# Fitting a helical minibinder to a peptidase C51 domain

How can a small helical protein grip a surface that mixes charged side chains, oily patches and exposed backbone? Charges need partners, nonpolar groups need cover, and backbone groups stripped of water need new hydrogen bonds. That is the problem posed by this site on a peptidase C51 domain-containing protein from Sulfurimonas.

Target sequence: MKKIILGFSLLLAFFTGCAQKEVVAISEPKVIEIQPVAEPKRDEDSIIRKAIVESALKYLNKNDGHDCSGFVDLVNSQSGEVFYKSDELYKYFDNTNRSKAIFNIMKTKNKLVTTMLPKVGDLVFFEDTLQKTKRKSGSFNITHVGIVMQVDADGTVHFIHNIQGKNRIDQLNMNFANSQVLSGKNVNSYLKRCPKNRQKQECLGSFFFSAYGAPTPNRYIELSKN

Starting binder, 88 residues: MRELLERLYEALEEGDVEEFARLAKRFAKGLLARVDPTSPFSELVVRLYRSVDEFGIRVQATQDPEEAERYRREMIRRVIRAERRLRR

Here is the predicted structure of the unmutated complex.
Amino acid sequence: MKKIILGFSLLLAFFTGCAQKEVVAISEPKVIEIQPVAEPKRDEDSIIRKAIVESALKYLNKNDGHDCSGFVDLVNSQSGEVFYKSDELYKYFDNTNRSKAIFNIMKTKNKLVTTMLPKVGDLVFFEDTLQKTKRKSGSFNITHVGIVMQVDADGTVHFIHNIQGKNRIDQLNMNFANSQVLSGKNVNSYLKRCPKNRQKQECLGSFFFSAYGAPTPNRYIELSKN
Amino acid sequence: MRELLERLYEALEEGDVEEFARLAKRFAKGLLARVDPTSPFSELVVRLYRSVDEFGIRVQATQDPEEAERYRREMIRRVIRAERRLRR
């Protein structure tokens, strides 16, 4: 058997499948201390991102927003509509869902993140977490969205999202996409229940990750046009 | 996997950058779903998946056609290399 030469050496987990029924909410709340990264940046960007995080935390463990895109819309409205103007969003539906409309407006406004990791306050988008919806040819099936709360040195992204009636913090790490736990640390959370005969990695958020969107348009795409 | 690769080439020839990125990601997801996490190949598959995802993000976000073409060529090189390793 020939090998793929891509450069890493790793890692192992073996699974026989997961219970169909998700029994979440188990966790004694592991208090994750969320803190903004202090950098010599523009004051406005830091203020905006802090406001996003503070707004999102007010609803931690509650059901405010009622679903994933409703939670994001709630936080957007309380943070000065920095992600998008609510009265503009209707123009971006493409016969799918609100999460996709939010993604479309972020893409159109050049707010998609092009770096490997997000910043605190970015949106995180996931695809294919629901049954496939009708969409234009070639477009991604965005079906879920959350808000980035913290980024660890190992690349673990902590994000808050409304899932199963609750605004909770889960984890995403694309460096270890097929691992839920690495060295005792949760690095990827489930976004779907695992049927008994599926590999665990098919149910982790990393399997569904699509993109990030920034709250401010201060990325210098203009330089590439010159 | 082979059929998916052929569809990837078709998307490349048609110039549909987003469909190409979507198919490349579907290919990498297929590998990720099938690899035994305890296999020595697991890390290689995870890195391919992350790489394809990163290129898909950049393809979607870039407004520069030359940069988009560079990302697309890199993605297909990686997909072809992975397919060749798996055929043996």
């Amino acid at each position: 058997m020939k090998k793929i030469i891509l450069g890493f050496s790793l890692l192992l987990a073996f699974f026989t499948g997961c219970a169909q029924k998700e029994v979440v909410a188990i966790s004694e709340p592991k208090v994750i201390e969320i803190q903004p990264v202090a950098e010599p940046k523009r004051d406005e960007d830091s203020i905006i991102r802090k406001a996003i995080v503070e707004s999102a935390l007010k609803y931690l463990n509650k059901n405010d927003g009622h679903d994933c895109s409703g939670f994001v819309d709630l936080v957007n409205s309380q943070s000065g509509e920095v992600f998008y103007k609510s009265d503009e969003l209707y123009k971006y539906f493409d016969n799918t869902n609100r999460s996709k409309a939010i993604f479309n407006i972020m893409k159109t406004k050049n707010k998609l993140v092009t770096t490997m990791l997000p910043k605190v306050g970015d949106l995180v988008f996931f695809e294919d977490t629901l049954q496939k919806t009708k969409r234009k040819s070639g477009s991604f099936n965005i079906t879920h969205v959350g808000i980035v709360m913290q980024v660890d040195a190992d690349g673990t992204v902590h994000f808050i999202h409304n899932i199963q009636g609750k605004n909770r913090i889960d984890q995403l790490n694309m460096n270890f996409a097929n691992s839920q736990v690495l060295s005792g640390k949760n690095v990827n959370s489930y976004l779907k229940r695992c049927p008994k005969n599926r590999q665990k990695q098919e149910c982790l958020g990393s399997f569904f990750f699509s993109a990030y969107g920034a709250p401010t348009p201060n990325r210098y795409i203009e330089l590439s046009k010159n | 996997m082979r059929e998916l690769l052929e569809r990837l080439y078709e998307a490349l020839e048609e110039g549909d950058v987003e469909e190409f990125a979507r198919l490349a990601k579907r290919f990498a997801k297929g590998l990720l779903a099938r690899v035994d996490p305890t296999s020595p190949f697991s890390e290689l598959v995870v890195r391919l998946y992350r790489s394809v995802d990163e290129f898909g993000i950049r393809v979607q976000a870039t407004q520069d056609p030359e940069e988009a073409e560079r990302y697309r060529r890199e993605m297909i090189r990686r997909v072809i290399r992975a397919e060749r390793r798996l055929r043996r």

All structures and outcomes here are computed predictions, not measurements.

The binder docks mainly through helices 2 and 3. On helix 2, Glu18 pairs with target Lys107, Lys25 with target Glu127, and Lys29 with target Glu127 and Asp128. Helix 3 lies across target Met116, Met174 and Phe209. Each mutant is made from, and compared with, the best design so far, called the reference.

## Proline 37 to isoleucine, leucine 44 to phenylalanine, alanine 82 to leucine

What do these three hydrophobic substitutions do? They are predicted to destabilize the complex greatly. In a binder loop, Ile37 packs against target Asn178, which proline only grazed, and the pose shifts. Positions 44 and 82 have no lasting target contact before or after, so the contacts leave the loss unexplained.

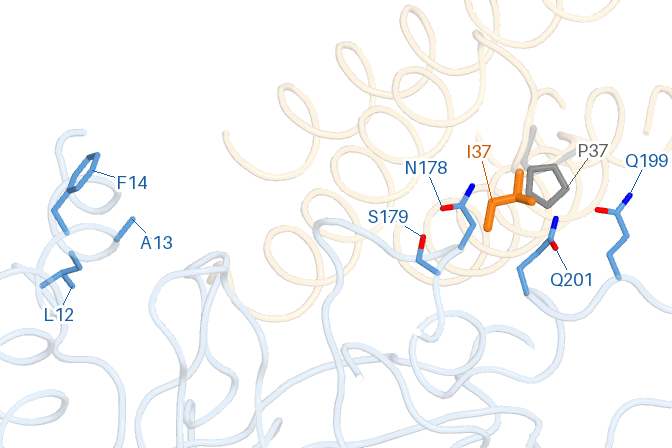
Proline 37 to isoleucine near target Asn178 and Gln201, with the old side chain gray, the new one orange and target residues blue. Throughout, dashed lines are the polar contacts of just the one model drawn; the description keeps to bonds found in a majority of the models.

## Aspartate 36 to isoleucine, leucine 44 to valine, arginine 88 to glutamate

How does this trio fare? The mutant is predicted to bind far more weakly and has no reliable docked position. None of the original residues holds the target steadily, so any damage may be indirect, perhaps through the binder's fold.

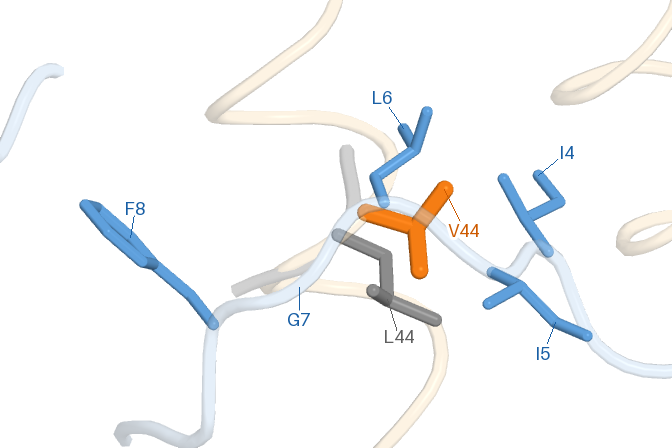
Leucine 44 to valine, overlaid on the reference pose, with target Ile4 through Phe8.

## Glutamate 18 to methionine

What follows from removing this charge on helix 2? The complex is predicted to be much less stable. Met18 trades the salt bridge with target Lys107 for packing against target Phe140. The binder shifts, and its Lys25 and Ile57 lose some packing, so the cost may lie in that rearrangement as much as in the charge.

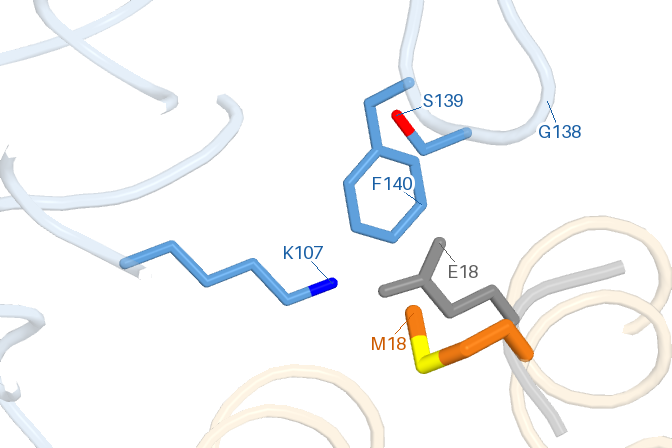
Glutamate 18 to methionine beside target Lys107 and Phe140.

## Glutamate 18 to tyrosine, arginine 22 to valine, serine 42 to threonine, arginine 88 to isoleucine

How do these four act together? Predicted binding is far weaker. Binder Tyr18 and Val22 settle against the target's Gly138–Phe140 loop, but the Lys107 salt bridge goes, as does the hydrogen bond from binder position 42 to target Asn178. The shifted pose also brings binder Arg26 near target Arg135, a possible repulsion. No single substitution can be blamed.

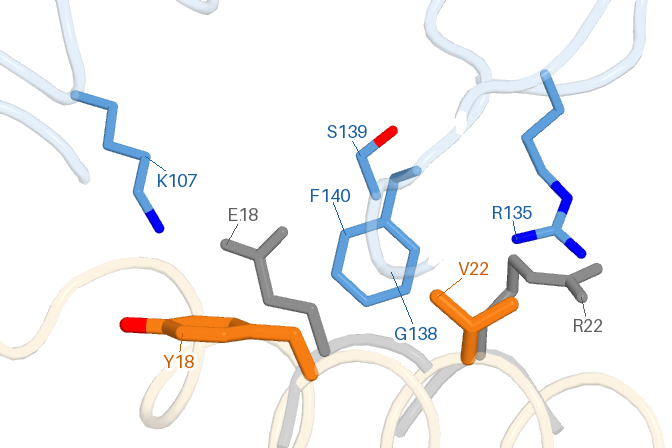
Arginine 22 to valine and glutamate 18 to tyrosine near target Lys107, Gly138, Ser139 and Phe140.

## Tyrosine 49 to histidine

What does a smaller ring on helix 3 do? It is predicted to stabilize the complex, and this mutant becomes the reference. Tyrosine packed against target Met174, Ala177 and Ser206 and hydrogen-bonded to the backbone of target Ser206 and Phe207, whereas histidine makes only light contact. The smaller ring may let the binder seat differently: its Lys25, Ile57 and Gln60 gain packing against target Phe140, Met116 and Phe103, respectively.

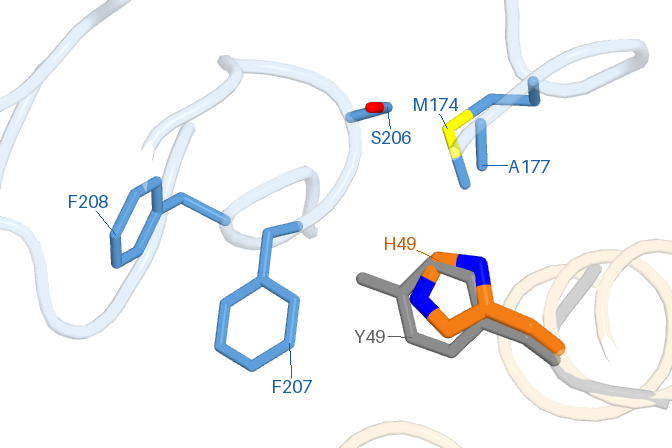
Tyrosine 49 to histidine among target Met174, Ala177, Ser206 and Phe207.

## Glutamine 60 to tyrosine

How does an aromatic fare late in helix 3? The mutant is predicted to bind more weakly. Tyr60 keeps glutamine's contacts with target Phe103 and Phe140 and adds Lys107 and Leu112. However, binder Ile57 leaves target Met116 and Phe209, suggesting that the bulky ring displaces the helix.

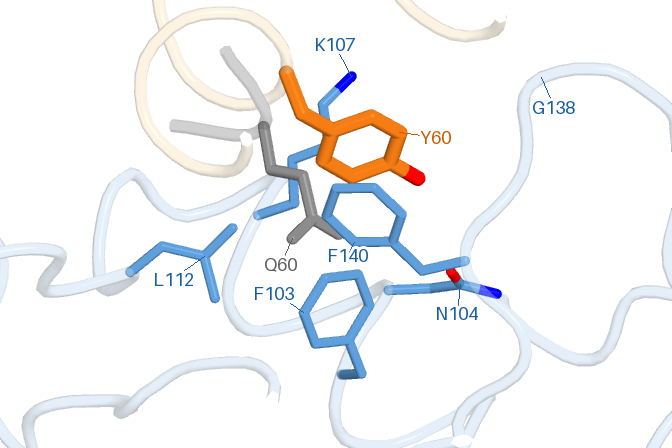
Glutamine 60 to tyrosine near target Phe103, Lys107, Leu112 and Phe140, with the old binder overlaid on the new pose.

## Lysine 25 to leucine

Can leucine stand in for lysine here? The substitution is predicted to destabilize the complex severely. Binder Lys25 paired with target Glu127 and packed against Phe140, while leucine only brushes Glu127. Binder Lys29 also loses its salt bridge to target Asp128. This acidic patch apparently needs a long, positively charged partner.

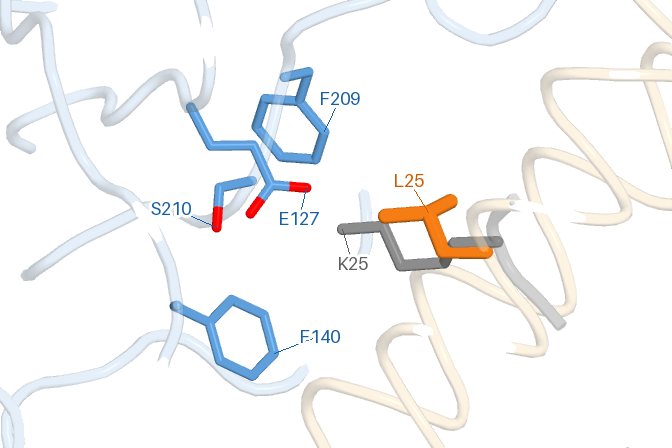
Lysine 25 to leucine beside target Glu127 and Phe140.

## Glutamate 18 to alanine, lysine 29 to proline, serine 42 to phenylalanine

What comes of this combination? Binding is predicted to be much weaker, with no dependable pose. The substitutions remove binder side chains that paired with target Lys107, Glu127, Asp128 and Asn178. Proline may also distort helix 2, since it lacks a backbone amide hydrogen, but these effects cannot be separated.

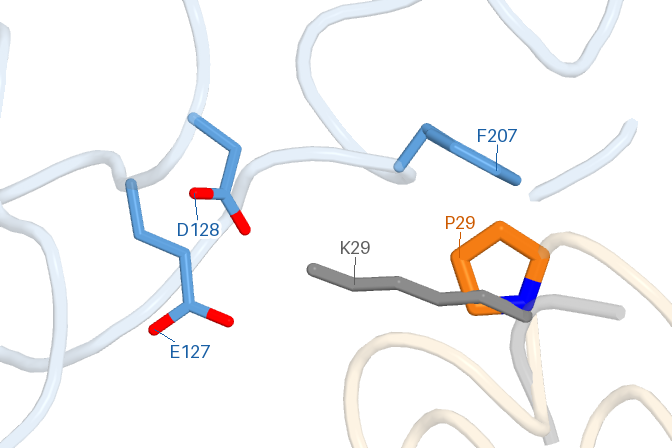
Lysine 29 to proline, overlaid on the reference pose, with target Glu127, Asp128 and Phe207.

## Lysine 29 to proline, leucine 32 to phenylalanine, glutamate 54 to histidine, glutamine 60 to arginine

How does the proline fare in different company? This set is predicted to destabilize the complex sharply, leaving the docking uncertain. All four original residues touched the target, with binder Lys29 and Leu32 both covering target Phe207. The proline is a plausible culprit, though it is not tested alone.

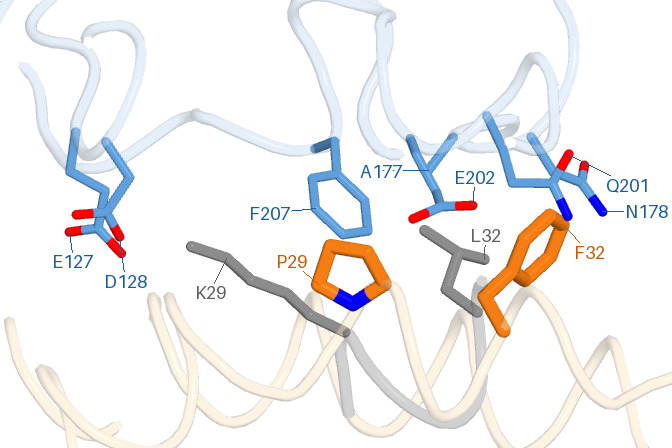
Lysine 29 to proline and leucine 32 to phenylalanine, overlaid on the reference pose, near target Glu127, Asp128 and Phe207.

## Tyrosine 9 to arginine, aspartate 36 to proline, glutamate 54 to glutamine, isoleucine 57 to valine

What do these scattered substitutions do? The mutant is predicted to bind more tightly, and all four carry forward. Binder Gln54 stays against target Met116 and adds a hydrogen bond to the Thr114 backbone. The smaller Val57 keeps target Ala211 and gains Phe140 while giving up other packing. Binder Arg9 has no steady target contact, and Pro36 may stiffen its loop, where Val35 and Pro37 now engage target Asn178. Credit belongs to the group, which succeeds despite losing binder Glu18's salt bridge.

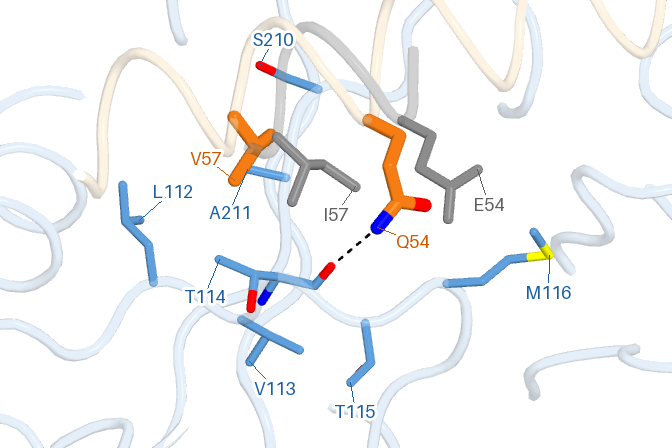
Isoleucine 57 to valine and glutamate 54 to glutamine near target Thr114, Met116 and Ala211.

## Glutamine 60 to tyrosine in the new reference

Does the changed background matter? Tyrosine is again predicted to destabilize the complex. Binder Gln60 now hydrogen-bonds to target Lys107, and tyrosine replaces that bond with packing as the pose shifts. Both comparisons suggest that a slim polar side chain fits better.

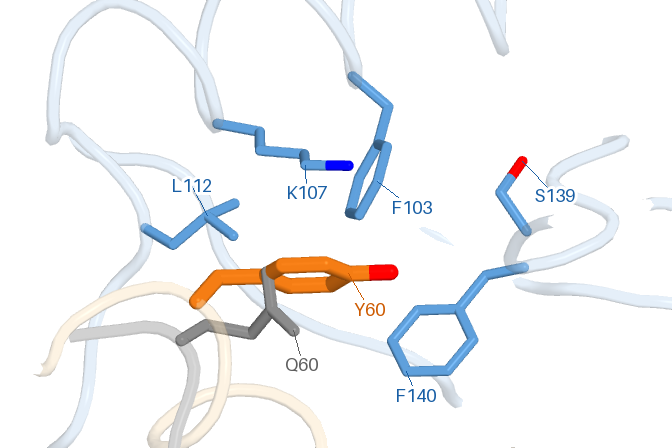
Glutamine 60 to tyrosine near target Lys107 and Phe140, with the old binder overlaid on the new pose.

## Alanine 33 to glutamate, glutamine 54 to leucine, glutamine 60 to arginine, glutamate 67 to arginine

What happens when charges are rearranged? Predicted binding weakens drastically, and no convincing pose emerges. In the reference pose, binder Glu33 would face target Glu202 and Arg60 would face target Lys107, both like-charge pairs. Leu54's side chain cannot hydrogen-bond to target Thr114. Any of these could contribute.

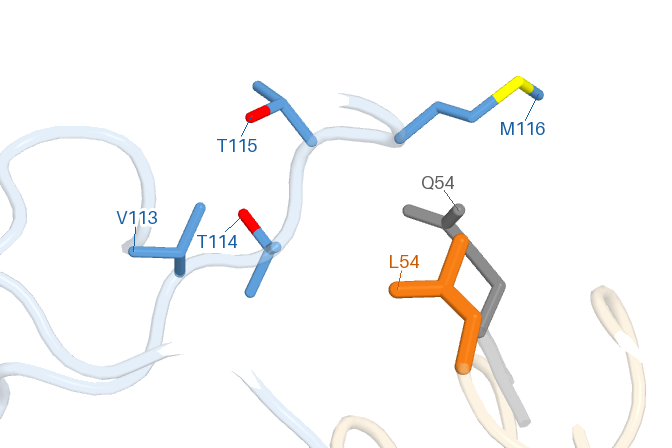
Glutamine 54 to leucine, overlaid on the reference pose, with target Thr114 and Met116.

## Glycine 30 to threonine

What does adding a side chain on helix 2 do? Predicted stability is essentially unchanged, and the reference stays. Neither residue holds the target, although the pose shifts and binder Gln54 loses its bond to target Thr114. That bond alone therefore seems not to be decisive.

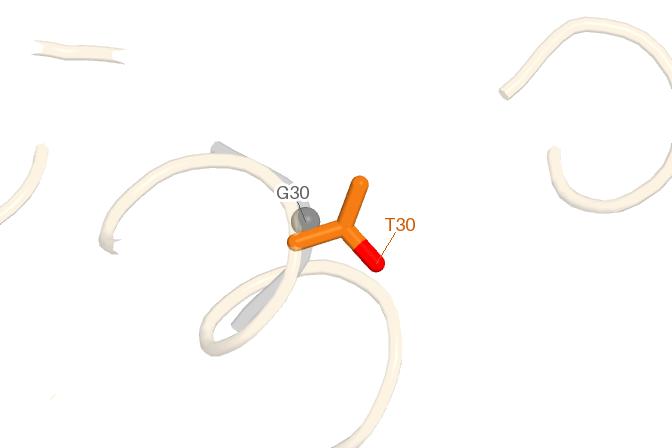
Glycine 30 to threonine, with the old binder overlaid on the new pose and no target residue close enough to draw.

## Lysine 25 to glutamate, lysine 29 to arginine, arginine 58 to leucine, glutamine 60 to phenylalanine

How does the complex respond to this set? It is predicted to be far less stable, with no trustworthy pose. Binder Glu25 would put a negative charge beside target Glu127, a likely problem given the leucine result. Positions 58 and 60 also lose side chains that hydrogen-bonded to target Thr114 and Lys107, so the cause may be shared.

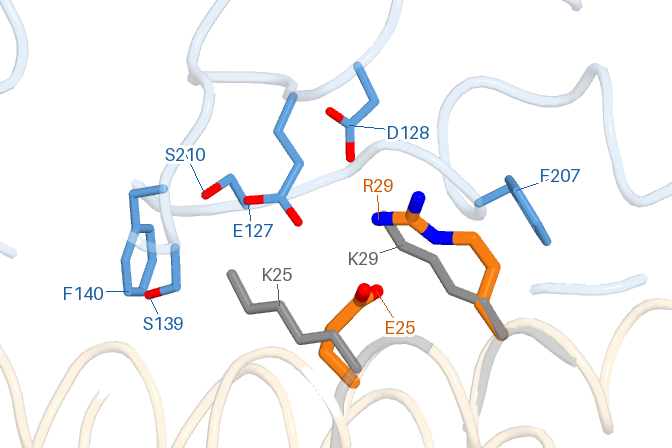
Lysine 29 to arginine and lysine 25 to glutamate, overlaid on the reference pose, near target Glu127 and Asp128.

## Alanine 61 to leucine

What does extra bulk at the end of helix 3 do? The mutant is predicted to bind more weakly. Alanine packs against target Leu112, yet the larger leucine hardly reaches it. Binder residues 54, 57 and 58 lose contacts with target Thr114 or Ala211, suggesting that leucine pushes the helix away.

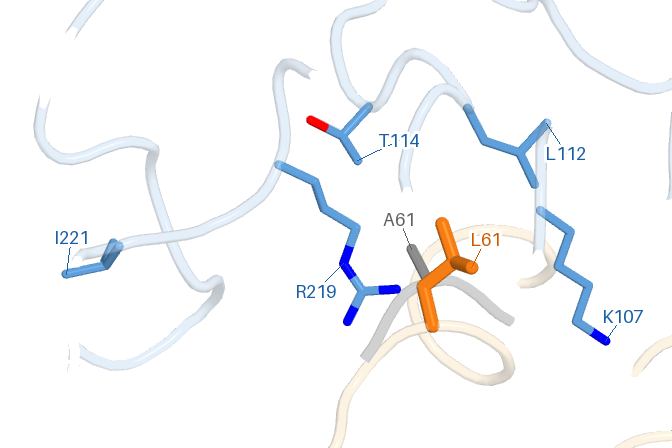
Alanine 61 to leucine near target Leu112 and Thr114.

## Glutamate 18 to aspartate, alanine 21 to leucine, aspartate 53 to alanine

What do these changes across two helices do? Together they are predicted to stabilize the complex, giving a new reference. Binder positions 18 and 21 previously had no steady target contact. Now Asp18 hydrogen-bonds to target Ser139 and Leu21 packs against it, while binder Arg22 and Lys25 bond to that loop's backbone. Ala53 stays against target Phe209, plausibly a better neighbor for a methyl group than for a carboxylate. The individual contributions are unknown.

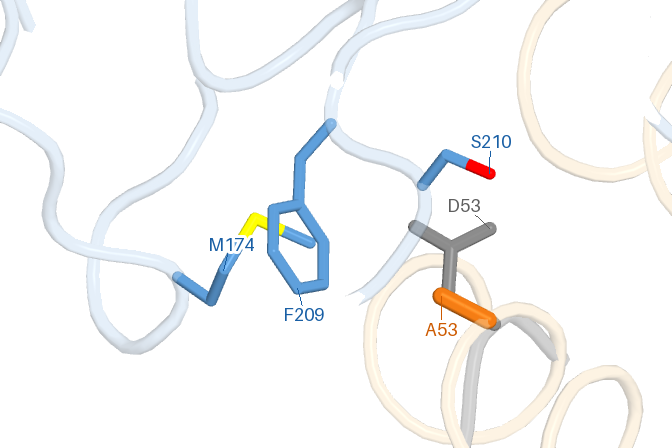
Aspartate 53 to alanine near target Met174, Phe209 and Ser210.

## Alanine 33 to lysine

What does a positive charge do here? The mutant is predicted to bind about as tightly, so alanine stays. Both binder residues pack against target Glu202 and bond to Gln201 through their backbone. Lysine forms no salt bridge, which may explain why its charge adds nothing.

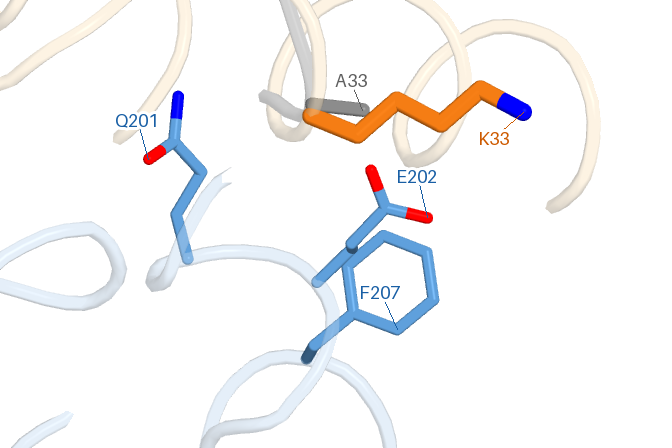
Alanine 33 to lysine beside target Gln201, Glu202 and Phe207.

## Leucine 32 to tyrosine, proline 37 to isoleucine, serine 42 to aspartate, arginine 50 to lysine

How do these four fare? They are predicted to destabilize the complex heavily, and the docking becomes unreliable. Binder Leu32, Pro37 and Ser42 all met target Asn178, while Arg50 hydrogen-bonded to target Asn175. Altering them together probably disrupts the fit along this loop, with no one cause identifiable.

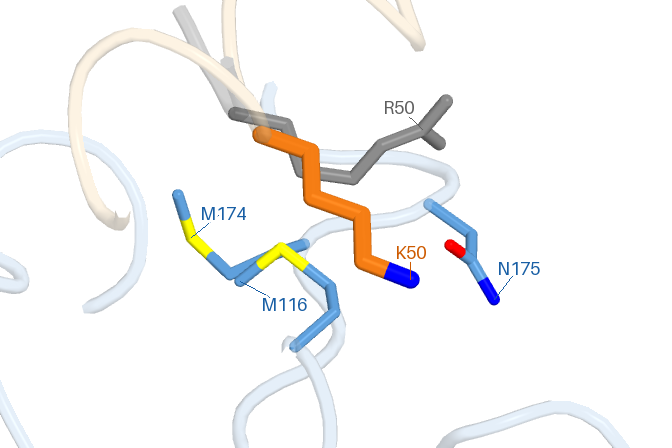
Arginine 50 to lysine, overlaid on the reference pose, near target Met116, Met174 and Asn175.

## What this target wants

The best design carries binder Arg9, Asp18, Leu21, Pro36, His49, Ala53, Gln54 and Val57. It has a confidently modelled interface and is predicted to bind far more tightly than the starting design.

Final binder: MRELLERLREALEEGDVDEFLRLAKRFAKGLLARVPPTSPFSELVVRLHRSVAQFGVRVQATQDPEEAERYRREMIRRVIRAERRLRR

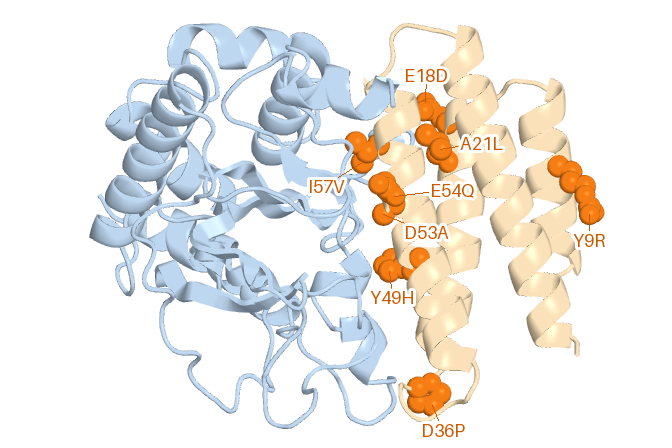
The final complex, with the target pale blue, the binder pale orange and side chains that differ from the start as orange spheres.

On helix 2, the predictions favor lysines at binder positions 25 and 29 facing target Glu127 and Asp128, with the clearest evidence for Lys25. Binder Asp18, Leu21 and Arg22 engage the target's Gly138–Ser139 loop, while Leu32, Pro37 and Ser42 gather around target Asn178.

On helix 3, they favor modest side chains: histidine over tyrosine at 49, glutamine over tyrosine at 60, and alanine over leucine at 61. Small hydrophobic Ala53 and Val57 and hydrogen-bonding Arg50, Gln54 and Arg58 complete this face, though none is tested alone.

The predictions argue against removing the charge at binder position 25, putting methionine at 18, or adding bulk at 60 and 61. Less directly, they warn against proline within helix 2 and like charges across the interface. A side chain that touches more of the target can still weaken predicted binding when its neighbors lose their hold.